Interviewer: One tryptophan in a loop of our target, a Cyanovirin-N domain-containing protein from Rhypophila decipiens, stands out at the site where a nanobody is modelled to bind.

The target sequence is: MHFAAAATAAIVLMARSALASPVASPSSSVPTVAPTSVMLGEILSEAESAAKDAELAAAGVAVDESVLAFSAGDAEGSLDKRSYLGTCGSCGIATVNGEYALECRCRNSAGAVDWTRIVLNRCLANANGQLDWRRNGGFQGSCSSYVLEGNRNFQSKCRNNAGATNWAWAKNLEERIHNWNGVLGCDV

The starting nanobody is: QVQLQESGGGLVQAGGSLRLSCAASGRTFGTESMGWFRQAPGKEREFVAAISVSDGSTNYADSVKGRFTISRDNAKNTVYLQMNSLKPEDTAVYYCAAQEEVSESSPAHYWGQGTQVTVSS

A model of the two together, with the target as the first chain:
């Protein structure tokens, strides 16, 4: 059941048939084509998005989406890949089926803002107690817990080759995670 | 408690090289790794490089791979950052850091006071 919430302004929304598709994509088309080196995440479902929005509202967190720019500087030609720090808000780490994911509200080229996430196991590996970029690296097989500072500096407690467990140094997620036309993805 | 003192910062022309040093003193046992972070004006502090005390393995941020080299002199408890092919984007205050033994709840790091590196174009 969707509302119909749409039905809030109610008037014409059902006429758009936007709800006919069970698409979890942005309110516009999916990103054009990401290079094969990019692991694309997903757009959150309507239900998940509503839950996230409710969490923010309950916490009293105001998000100024007017600062989420496609800084037009690169013109429309850069629509596929953007830094997420300037084009996404409300970023944080969620646990999805036991796996850590970066989740943000990201603006796409059409100006729509949707929740998106990328599961970090698809992007990171544990290399001798430190985080390294690796396709399907599965770092959580030997790392646990996390800290995220400044929406980009990610740490986890990782086992090294000697068997000791220590906090890895911060990995700047912006090095390889980008907003691909409203969808988070990592270039690994 | 470990005390960290950086040195070697300064002004350098783009394309040039600079070597930072970080001397550790005080209680240095229990340190698992040492590293470098940097902070440019208006930006958050970001990781640059780290070296493991136990086996010397290294880790680098993508932005500095191939240009910067971290090394350690165990006899002097000193860590070095050799910075080659410097770019204006490398301009920042560089902080030495030491990672201590596992904290159950959060990372435990010790920080130096920082040394300014300025790369002119």
């Amino acid at each position: 059941m969707h509302f119909a919430a749409a039905a809030t302004a109610a008037i014409v929304l059902m006429a758009r048939s936007a709800l006919a598709s069970p698409v979890a994509s942005p309110s516009s088309s999916v990103p054009t084509v990401a290079p094969t080196s990019v692991m694309l995440g997903e757009i959150l479902s309507e239900a998940e998005s509503a839950a996230k929005d409710a969490e923010l509202a309950a916490a009293g967190v105001a998000v100024d989406e007017s600062v989420l720019a496609f800084s037009a500087g690169d013109a429309e030609g850069s629509l596929d890949k953007r830094s997420y720090l300037g084009t996404c808000g409300s970023c944080g780490i969620a646990t999805v089926n036991g796996e850590y994911a970066l989740e943000c509200r990201c603006r796409n080229s059409a100006g729509a803002v949707d929740w998106t996430r990328i599961v970090l196991n698809r992007c990171l590996a544990n290399a001798n107690g430190q985080l390294d970029w690796r396709r399907n690296g599965g770092f959580q097989g030997s790392c646990s817990s996390y800290v995220l500072e400044g929406n980009r500096n990610f740490q986890s407690k990782c086992r090294n080759n000697a068997g000791a467990t220590n906090w890895a140094w911060a990995k700047n997620l912006e090095e390889r995670i980008h907003n691909w036309n409203g969808v988070l993805g990592c270039d690994v | 408690q470990v005390q960290l003192q950086e040195s070697g910062g300064g002004l350098v022309q783009a394309g040039g090289s600079l070597r930072l040093s970080c001397a550790a003193s005080g209680r240095t046992f229990g340190t698992e790794s040492m590293g470098w972070f940097r902070q440019a004006p208006g930006k958050e502090r970001e990781f640059v490089a780290a070296i493991s005390v136990s086996d010397g393995s290294t880790n680098y941020a993508d932005s500095v791979k191939g240009r910067f080299t971290i090394s350690r002199d165990n006899a002097k408890n000193t860590v070095y950052l050799q910075m080659n092919s410097l770019k204006p984007e490398d301009t920042a205050v560089y902080y030495c850091a030491a990672q201590e033994e596992v904290s159950e709840s959060s990372p435990a790091h010790y920080w130096g006071q920082g040394t300014q590196v300025t790369v002119s174009s």

What surrounds that tryptophan?

Designer: The target's Trp169 is ringed by the binder's Ser33, Phe37, Phe47, Ala50, Ala97, Gln99 and His109, drawn from the framework and all three CDR loops. Numbering is sequential along each chain, not by antibody convention, and every residue I mention above 121 is the target's. All structures and binding effects here are computed, not measured.

Interviewer: Each step mutates the parent, meaning the best design so far. Tell me if G35W compromises binding.

Designer: Yes, predicted binding is severely compromised. Gly35 in CDR1 only grazes the target's Trp169, and with tryptophan there the binder has no reliable pose. I infer that the large ring has no room.

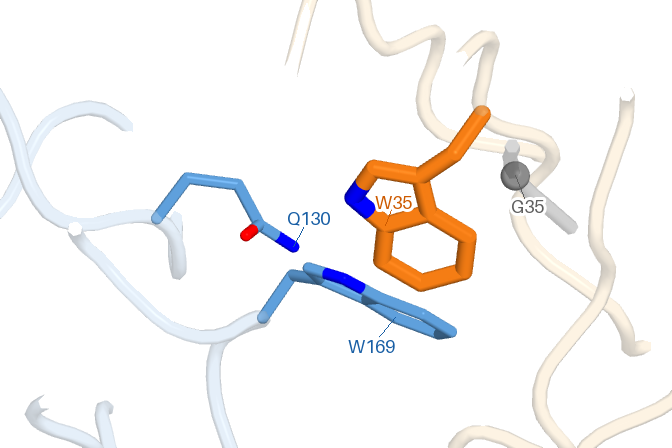
G35W is shown with target Gln130 and Trp169, the old side chain in gray, the new in orange and the target's residues in blue. Dashes in these pictures mark polar contacts in a single prediction; the text follows the consensus of the predictions, so the two can differ.

Interviewer: I need a binder at least as good as the parent. Does A98L clear that bar?

Designer: No, it is predicted to fall short. Alanine and leucine at this CDR3 position both make only marginal contact with Trp169, so the contacts don't explain the loss.

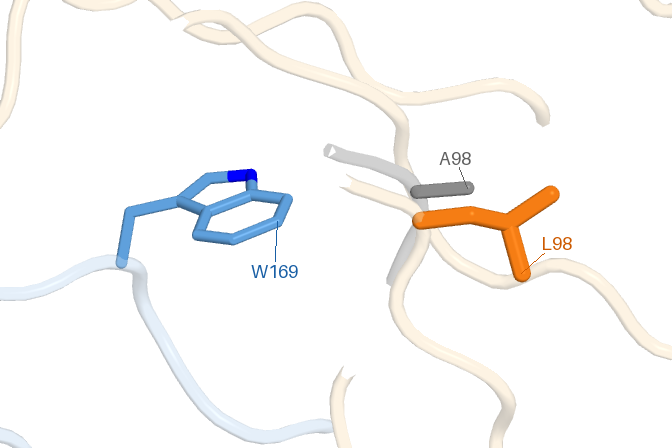
A98L is shown beside target Trp169.

Interviewer: How would binding shift if the binder took on P107L?

Designer: It is expected to weaken. Pro107 in CDR3 rests against the target's Val147, Gln155 and Trp167, while the leucine variant cannot be placed with confidence. Proline's ring restricts the backbone, so it may both shape the loop and fit this patch.

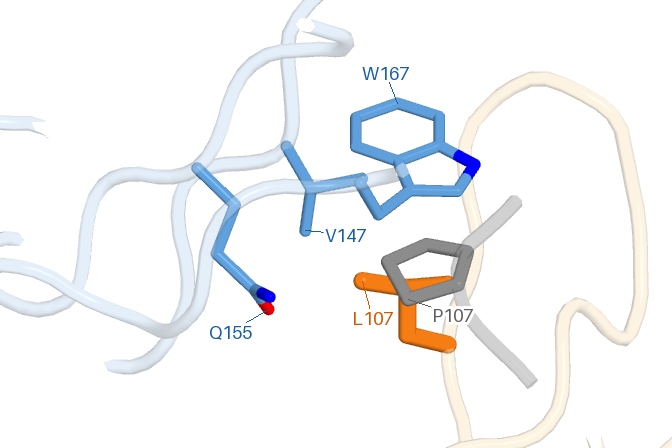
P107L appears with target Val147, Gln155 and Trp167.

Interviewer: Classify H109N as affinity-enhancing, affinity-reducing or neutral.

Designer: Affinity-reducing, by prediction. His109 in CDR3 lies against Trp169, which asparagine hardly reaches. A small amide is probably a poor substitute for a flat ring beside tryptophan.

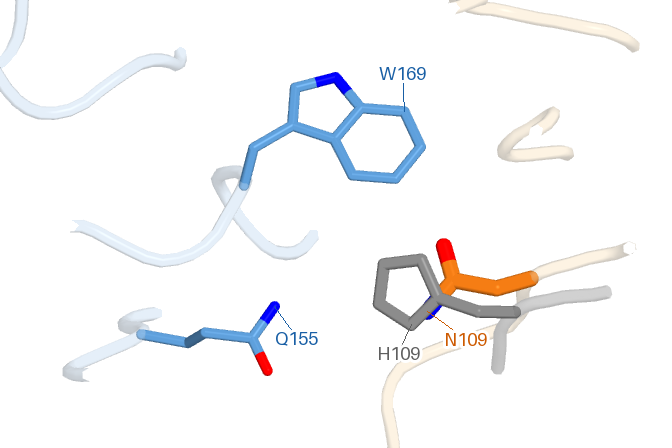
H109N is shown with target Gln155 and Trp169.

Interviewer: Does D55L compromise binding?

Designer: Yes, modelled binding weakens. Asp55 in CDR2 hydrogen-bonds to the target's Asn128. Leucine cannot, and leans on Asn160 instead, while the binder's Gln99 gains packing against Trp167. The added packing apparently doesn't repay the lost polar contact.

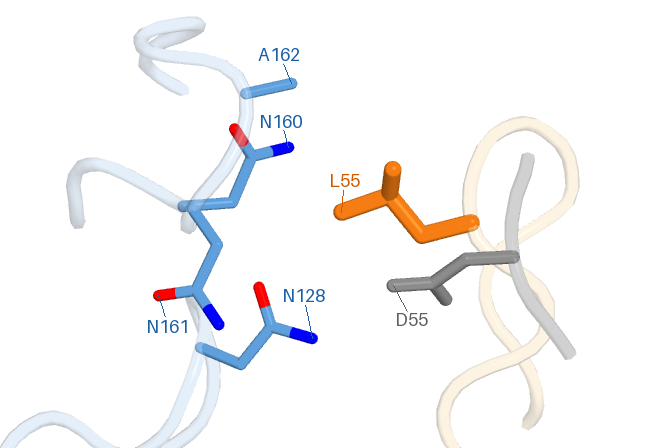
D55L appears with target Asn128, Asn160, Asn161 and Ala162.

Interviewer: Is G35A at least as good as the parent?

Designer: Yes, it roughly matches it in the prediction, but a tie leaves the parent in place. Alanine packs against Trp169 where glycine only brushed it, and the pose shifts. The binder gains a hydrogen bond from Gln99 to Gln155 and a salt bridge from Glu101 to Lys157, but loses those hydrogen bonds linking Asp55 to Asn128 and Asp62 to Glu175. There seems to be room for a methyl group, with no net benefit.

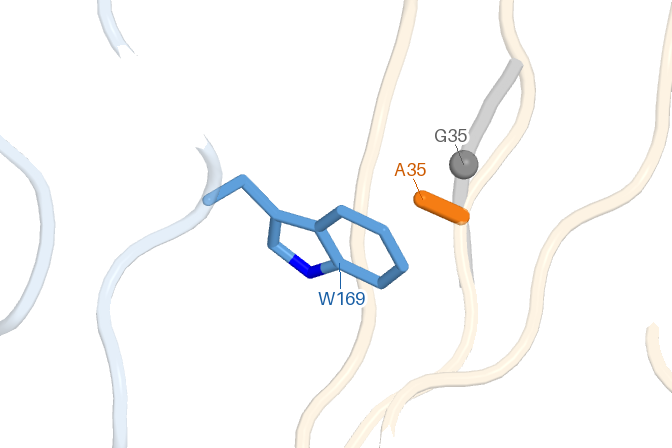
G35A is shown beside target Trp169.

Interviewer: How would binding shift with E32D?

Designer: It is predicted to stay about the same. Glu32 in CDR1 lies against the target's Asn166, and the shorter aspartate holds no lasting contact. That suggests the contact contributes little.

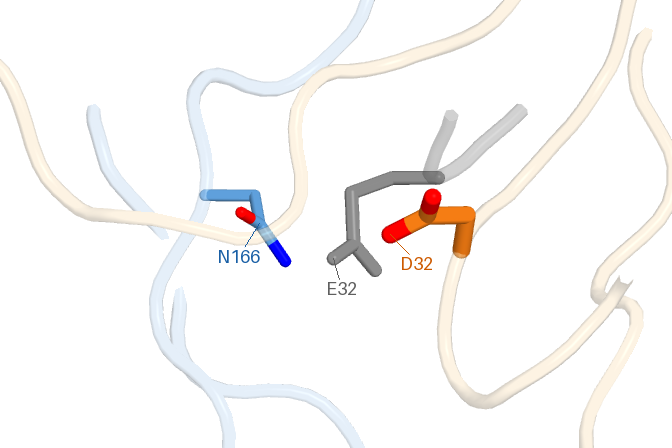
E32D appears with target Asn166.

Interviewer: How do you classify V102I for affinity?

Designer: As reducing it, in the model. Val102 in CDR3 makes a backbone hydrogen bond to Asn166, whereas isoleucine has no stable hold on the target. The binder also loses Asp55's bond to Asn128 and Asp62's packing against Glu175, so the extra bulk may disturb how it sits.

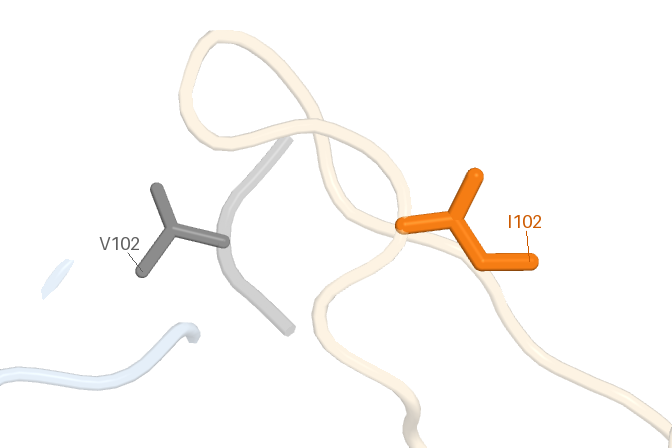
V102I is shown with the old binder laid onto the new pose and no target residue near enough to draw.

Interviewer: Tell me if A50V compromises binding.

Designer: No, predicted binding is intact, though no better, so the parent stays. Ala50 in CDR2 touches Trp169. Valine keeps that contact and reaches the target's Gln130, while the binder's Gln99 gains a hydrogen bond to Trp169. More contacts need not mean a better design.

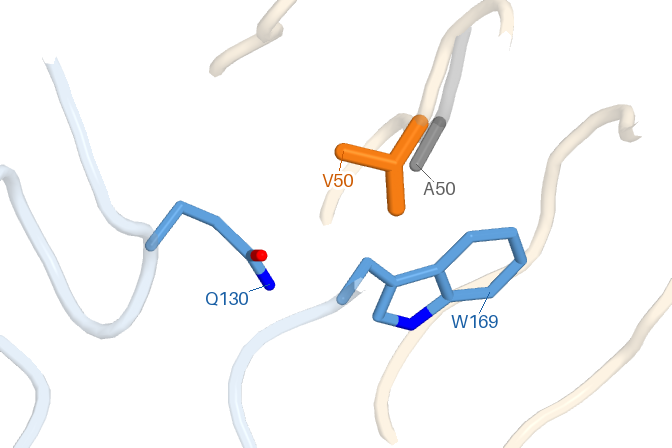
A50V appears with target Gln130 and Trp169.

Interviewer: Does S33A meet the parent's standard?

Designer: No, its computed binding falls short. Ser33 in CDR1 hydrogen-bonds to Trp169, and the alanine variant finds no dependable pose. Only a hydroxyl is removed, which points to that bond helping to seat the tryptophan.

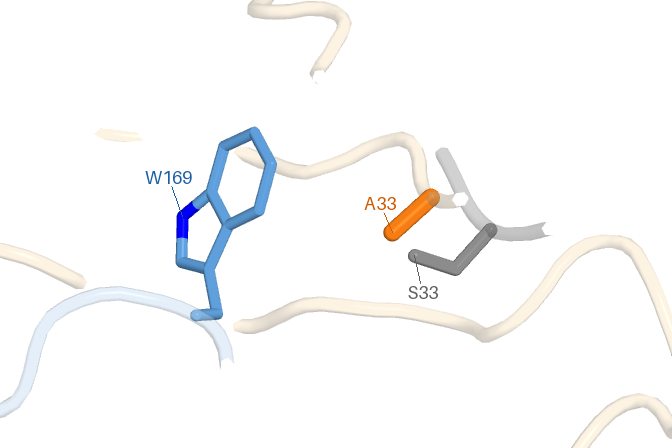
S33A is shown beside target Trp169.

Interviewer: What would happen to binding with H109Y?

Designer: It is predicted to strengthen, and this variant becomes the parent. Tyrosine keeps histidine's packing against Trp169, adds packing and a hydrogen bond with Gln155, and bonds to the backbone of Ala170. The binder's Gln99 also gains a hydrogen bond to Trp169. A longer aromatic side chain with a hydroxyl tip seems to reach partners that histidine and asparagine miss.

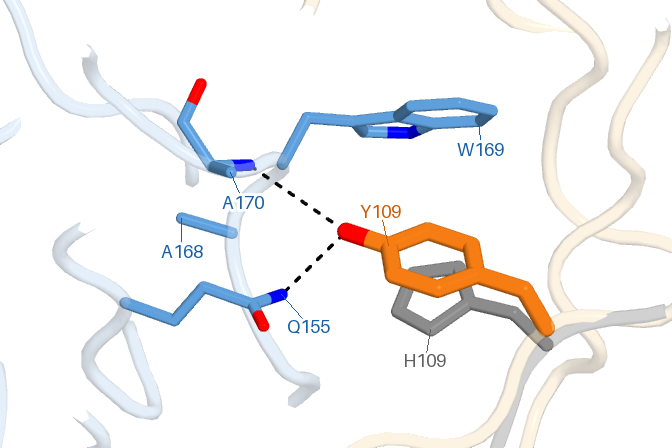
H109Y appears with target Gln155, Ala168, Trp169 and Ala170.

Interviewer: On that parent, is S33T enhancing, reducing or neutral?

Designer: It reduces predicted affinity. Serine here both packs against Trp169 and hydrogen-bonds to it, but threonine keeps only the packing, and the binder's Tyr109 loses its bond to Ala170. The added methyl may turn the hydroxyl away from its partner.

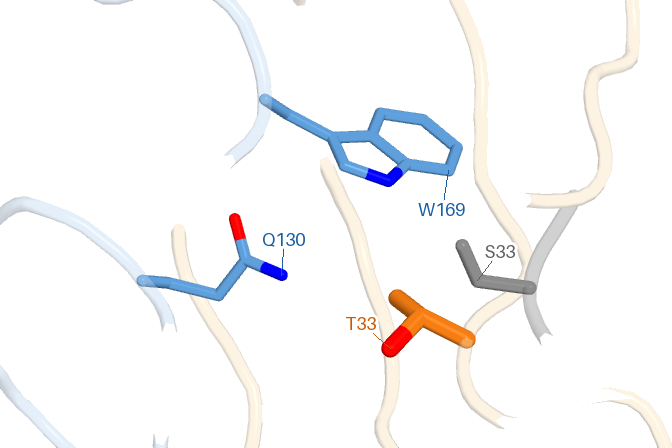
S33T is shown with target Gln130 and Trp169.

Interviewer: Does S103R compromise binding?

Designer: No, modelled binding is about the same, and the parent is kept. Ser103 in CDR3 skims the target's Lys157, and arginine settles on no partner. Hydrogen bonds from the binder's Gln99 to Trp169 and Ser106 to Trp167 disappear without evident cost.

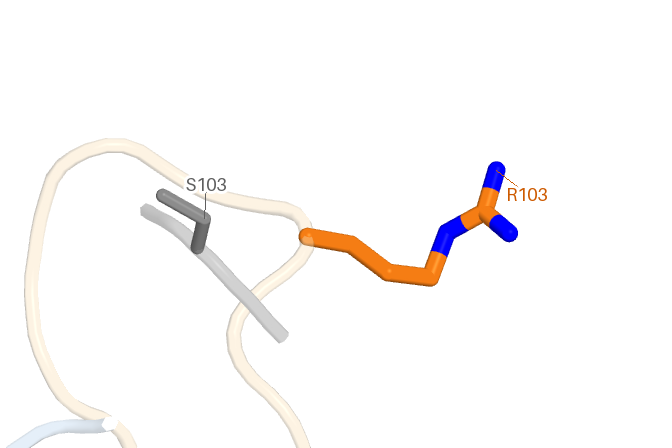
S103R is shown with the old binder overlaid on the new pose and no target residue close enough to draw.

Interviewer: Does V102D clear the bar the parent sets?

Designer: Yes, it is predicted to surpass it, and the mutation is carried forward with H109Y. In this parent, Val102 only brushes Thr165 and Asn166. Aspartate forms a salt bridge with Lys157 and a backbone hydrogen bond to Asn166, although the same Gln99 and Ser106 bonds are lost. A negative charge plausibly suits the nearby lysine better than valine or isoleucine does.

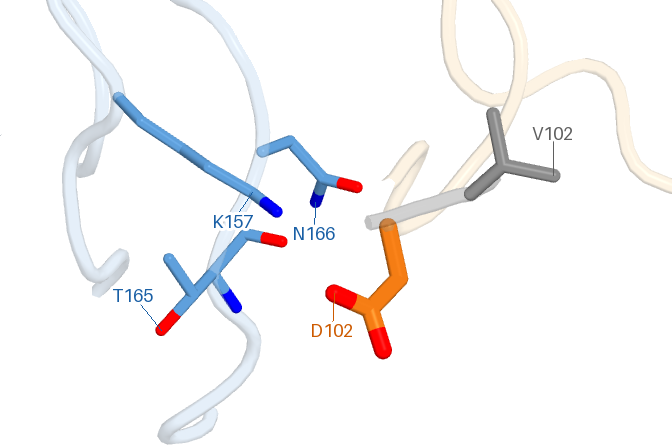
V102D appears with target Lys157, Thr165 and Asn166.

Interviewer: How would binding shift if the binder took on S52R?

Designer: It is expected to strengthen, so S52R joins the parent. Ser52 in CDR2 has no consistent contact, while arginine hydrogen-bonds to the backbone of the target's Asn128. Its length probably spans a gap that serine cannot.

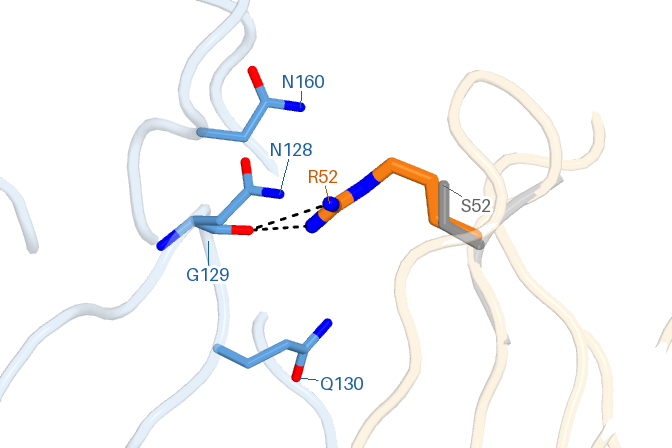
S52R is shown with target Asn128, Gly129, Gln130 and Asn160.

Interviewer: Classify A97R by its effect on affinity.

Designer: Strongly affinity-reducing, as computed. Ala97 in CDR3 sits against Trp169. Arginine still touches it and adds a salt bridge with Glu149, and new hydrogen bonds appear elsewhere. But the binder loses Asp55's bond to Asn128, Asn59's packing against Gln130 and Asp102's bond to Asn166. My inference is that so much bulk beside the tryptophan disrupts the wider fit.

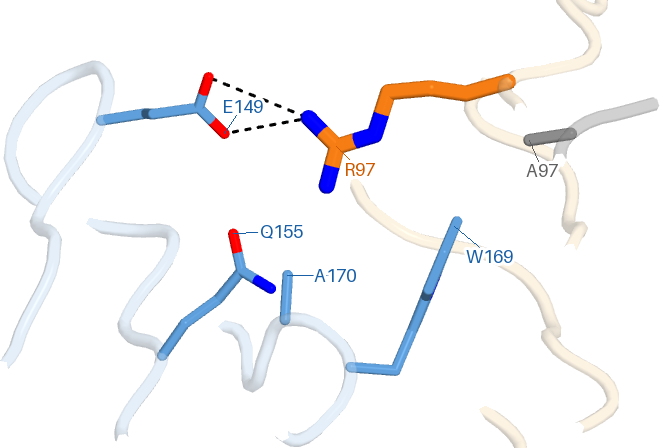
A97R appears with target Glu149, Gln155, Trp169 and Ala170.

Interviewer: Tell me if Y109G compromises binding.

Designer: Yes, predicted binding drops sharply. Glycine keeps none of tyrosine's contacts with Gln155, Trp169 and Ala170. The binder's Pro107 also leaves Val147 and Trp167, and Ser103 loses a backbone bond to Lys157, though Ser106 now touches Trp167. The tyrosine may brace this whole stretch of CDR3.

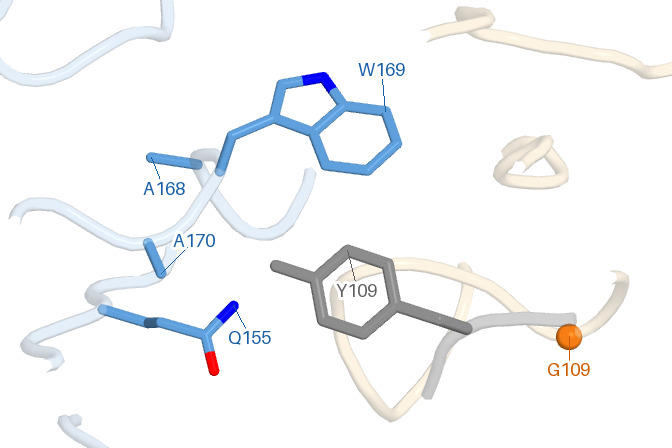
Y109G is shown with target Gln155, Ala168, Trp169 and Ala170.

Interviewer: Which design comes out best overall?

Designer: S52R/V102D/H109Y, which is predicted to bind far better than the start and has a confidently modelled interface.

Its sequence is: QVQLQESGGGLVQAGGSLRLSCAASGRTFGTESMGWFRQAPGKEREFVAAIRVSDGSTNYADSVKGRFTISRDNAKNTVYLQMNSLKPEDTAVYYCAAQEEDSESSPAYYWGQGTQVTVSS

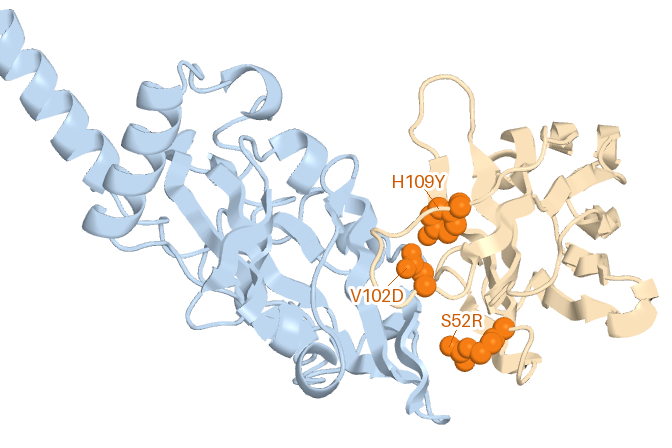
The whole final complex shows the target in pale blue and the binder in pale orange, with the S52R/V102D/H109Y side chains as orange spheres.

Interviewer: So what does this target want from a binder?

Designer: The predictions favor a close-fitting pocket for its Trp169. On the binder, that means serine at 33 for the hydrogen bond, glycine or alanine at 35, alanine or valine at 50, and alanine at 97. Phe37, Phe47 and Gln99 complete the lining, though no mutation tests them. In CDR3, they favor proline at 107 against Val147 and Trp167, and tyrosine at 109 to join ring packing with hydrogen bonds.

Around that pocket they favor polar side chains: Arg52 and Asp55 facing the target's Asn128, and Asp102 near Lys157 and Asn166. In the final model, Asp102 makes backbone hydrogen bonds without the salt bridge, so the role of its charge is uncertain.

They disfavor bulky residues at 35 and 97, even with a new salt bridge, and leucine at 98. They also argue against hydrophobic replacements at 55 and 102, against even small changes to Ser33, and against giving up the ring at 107 or 109.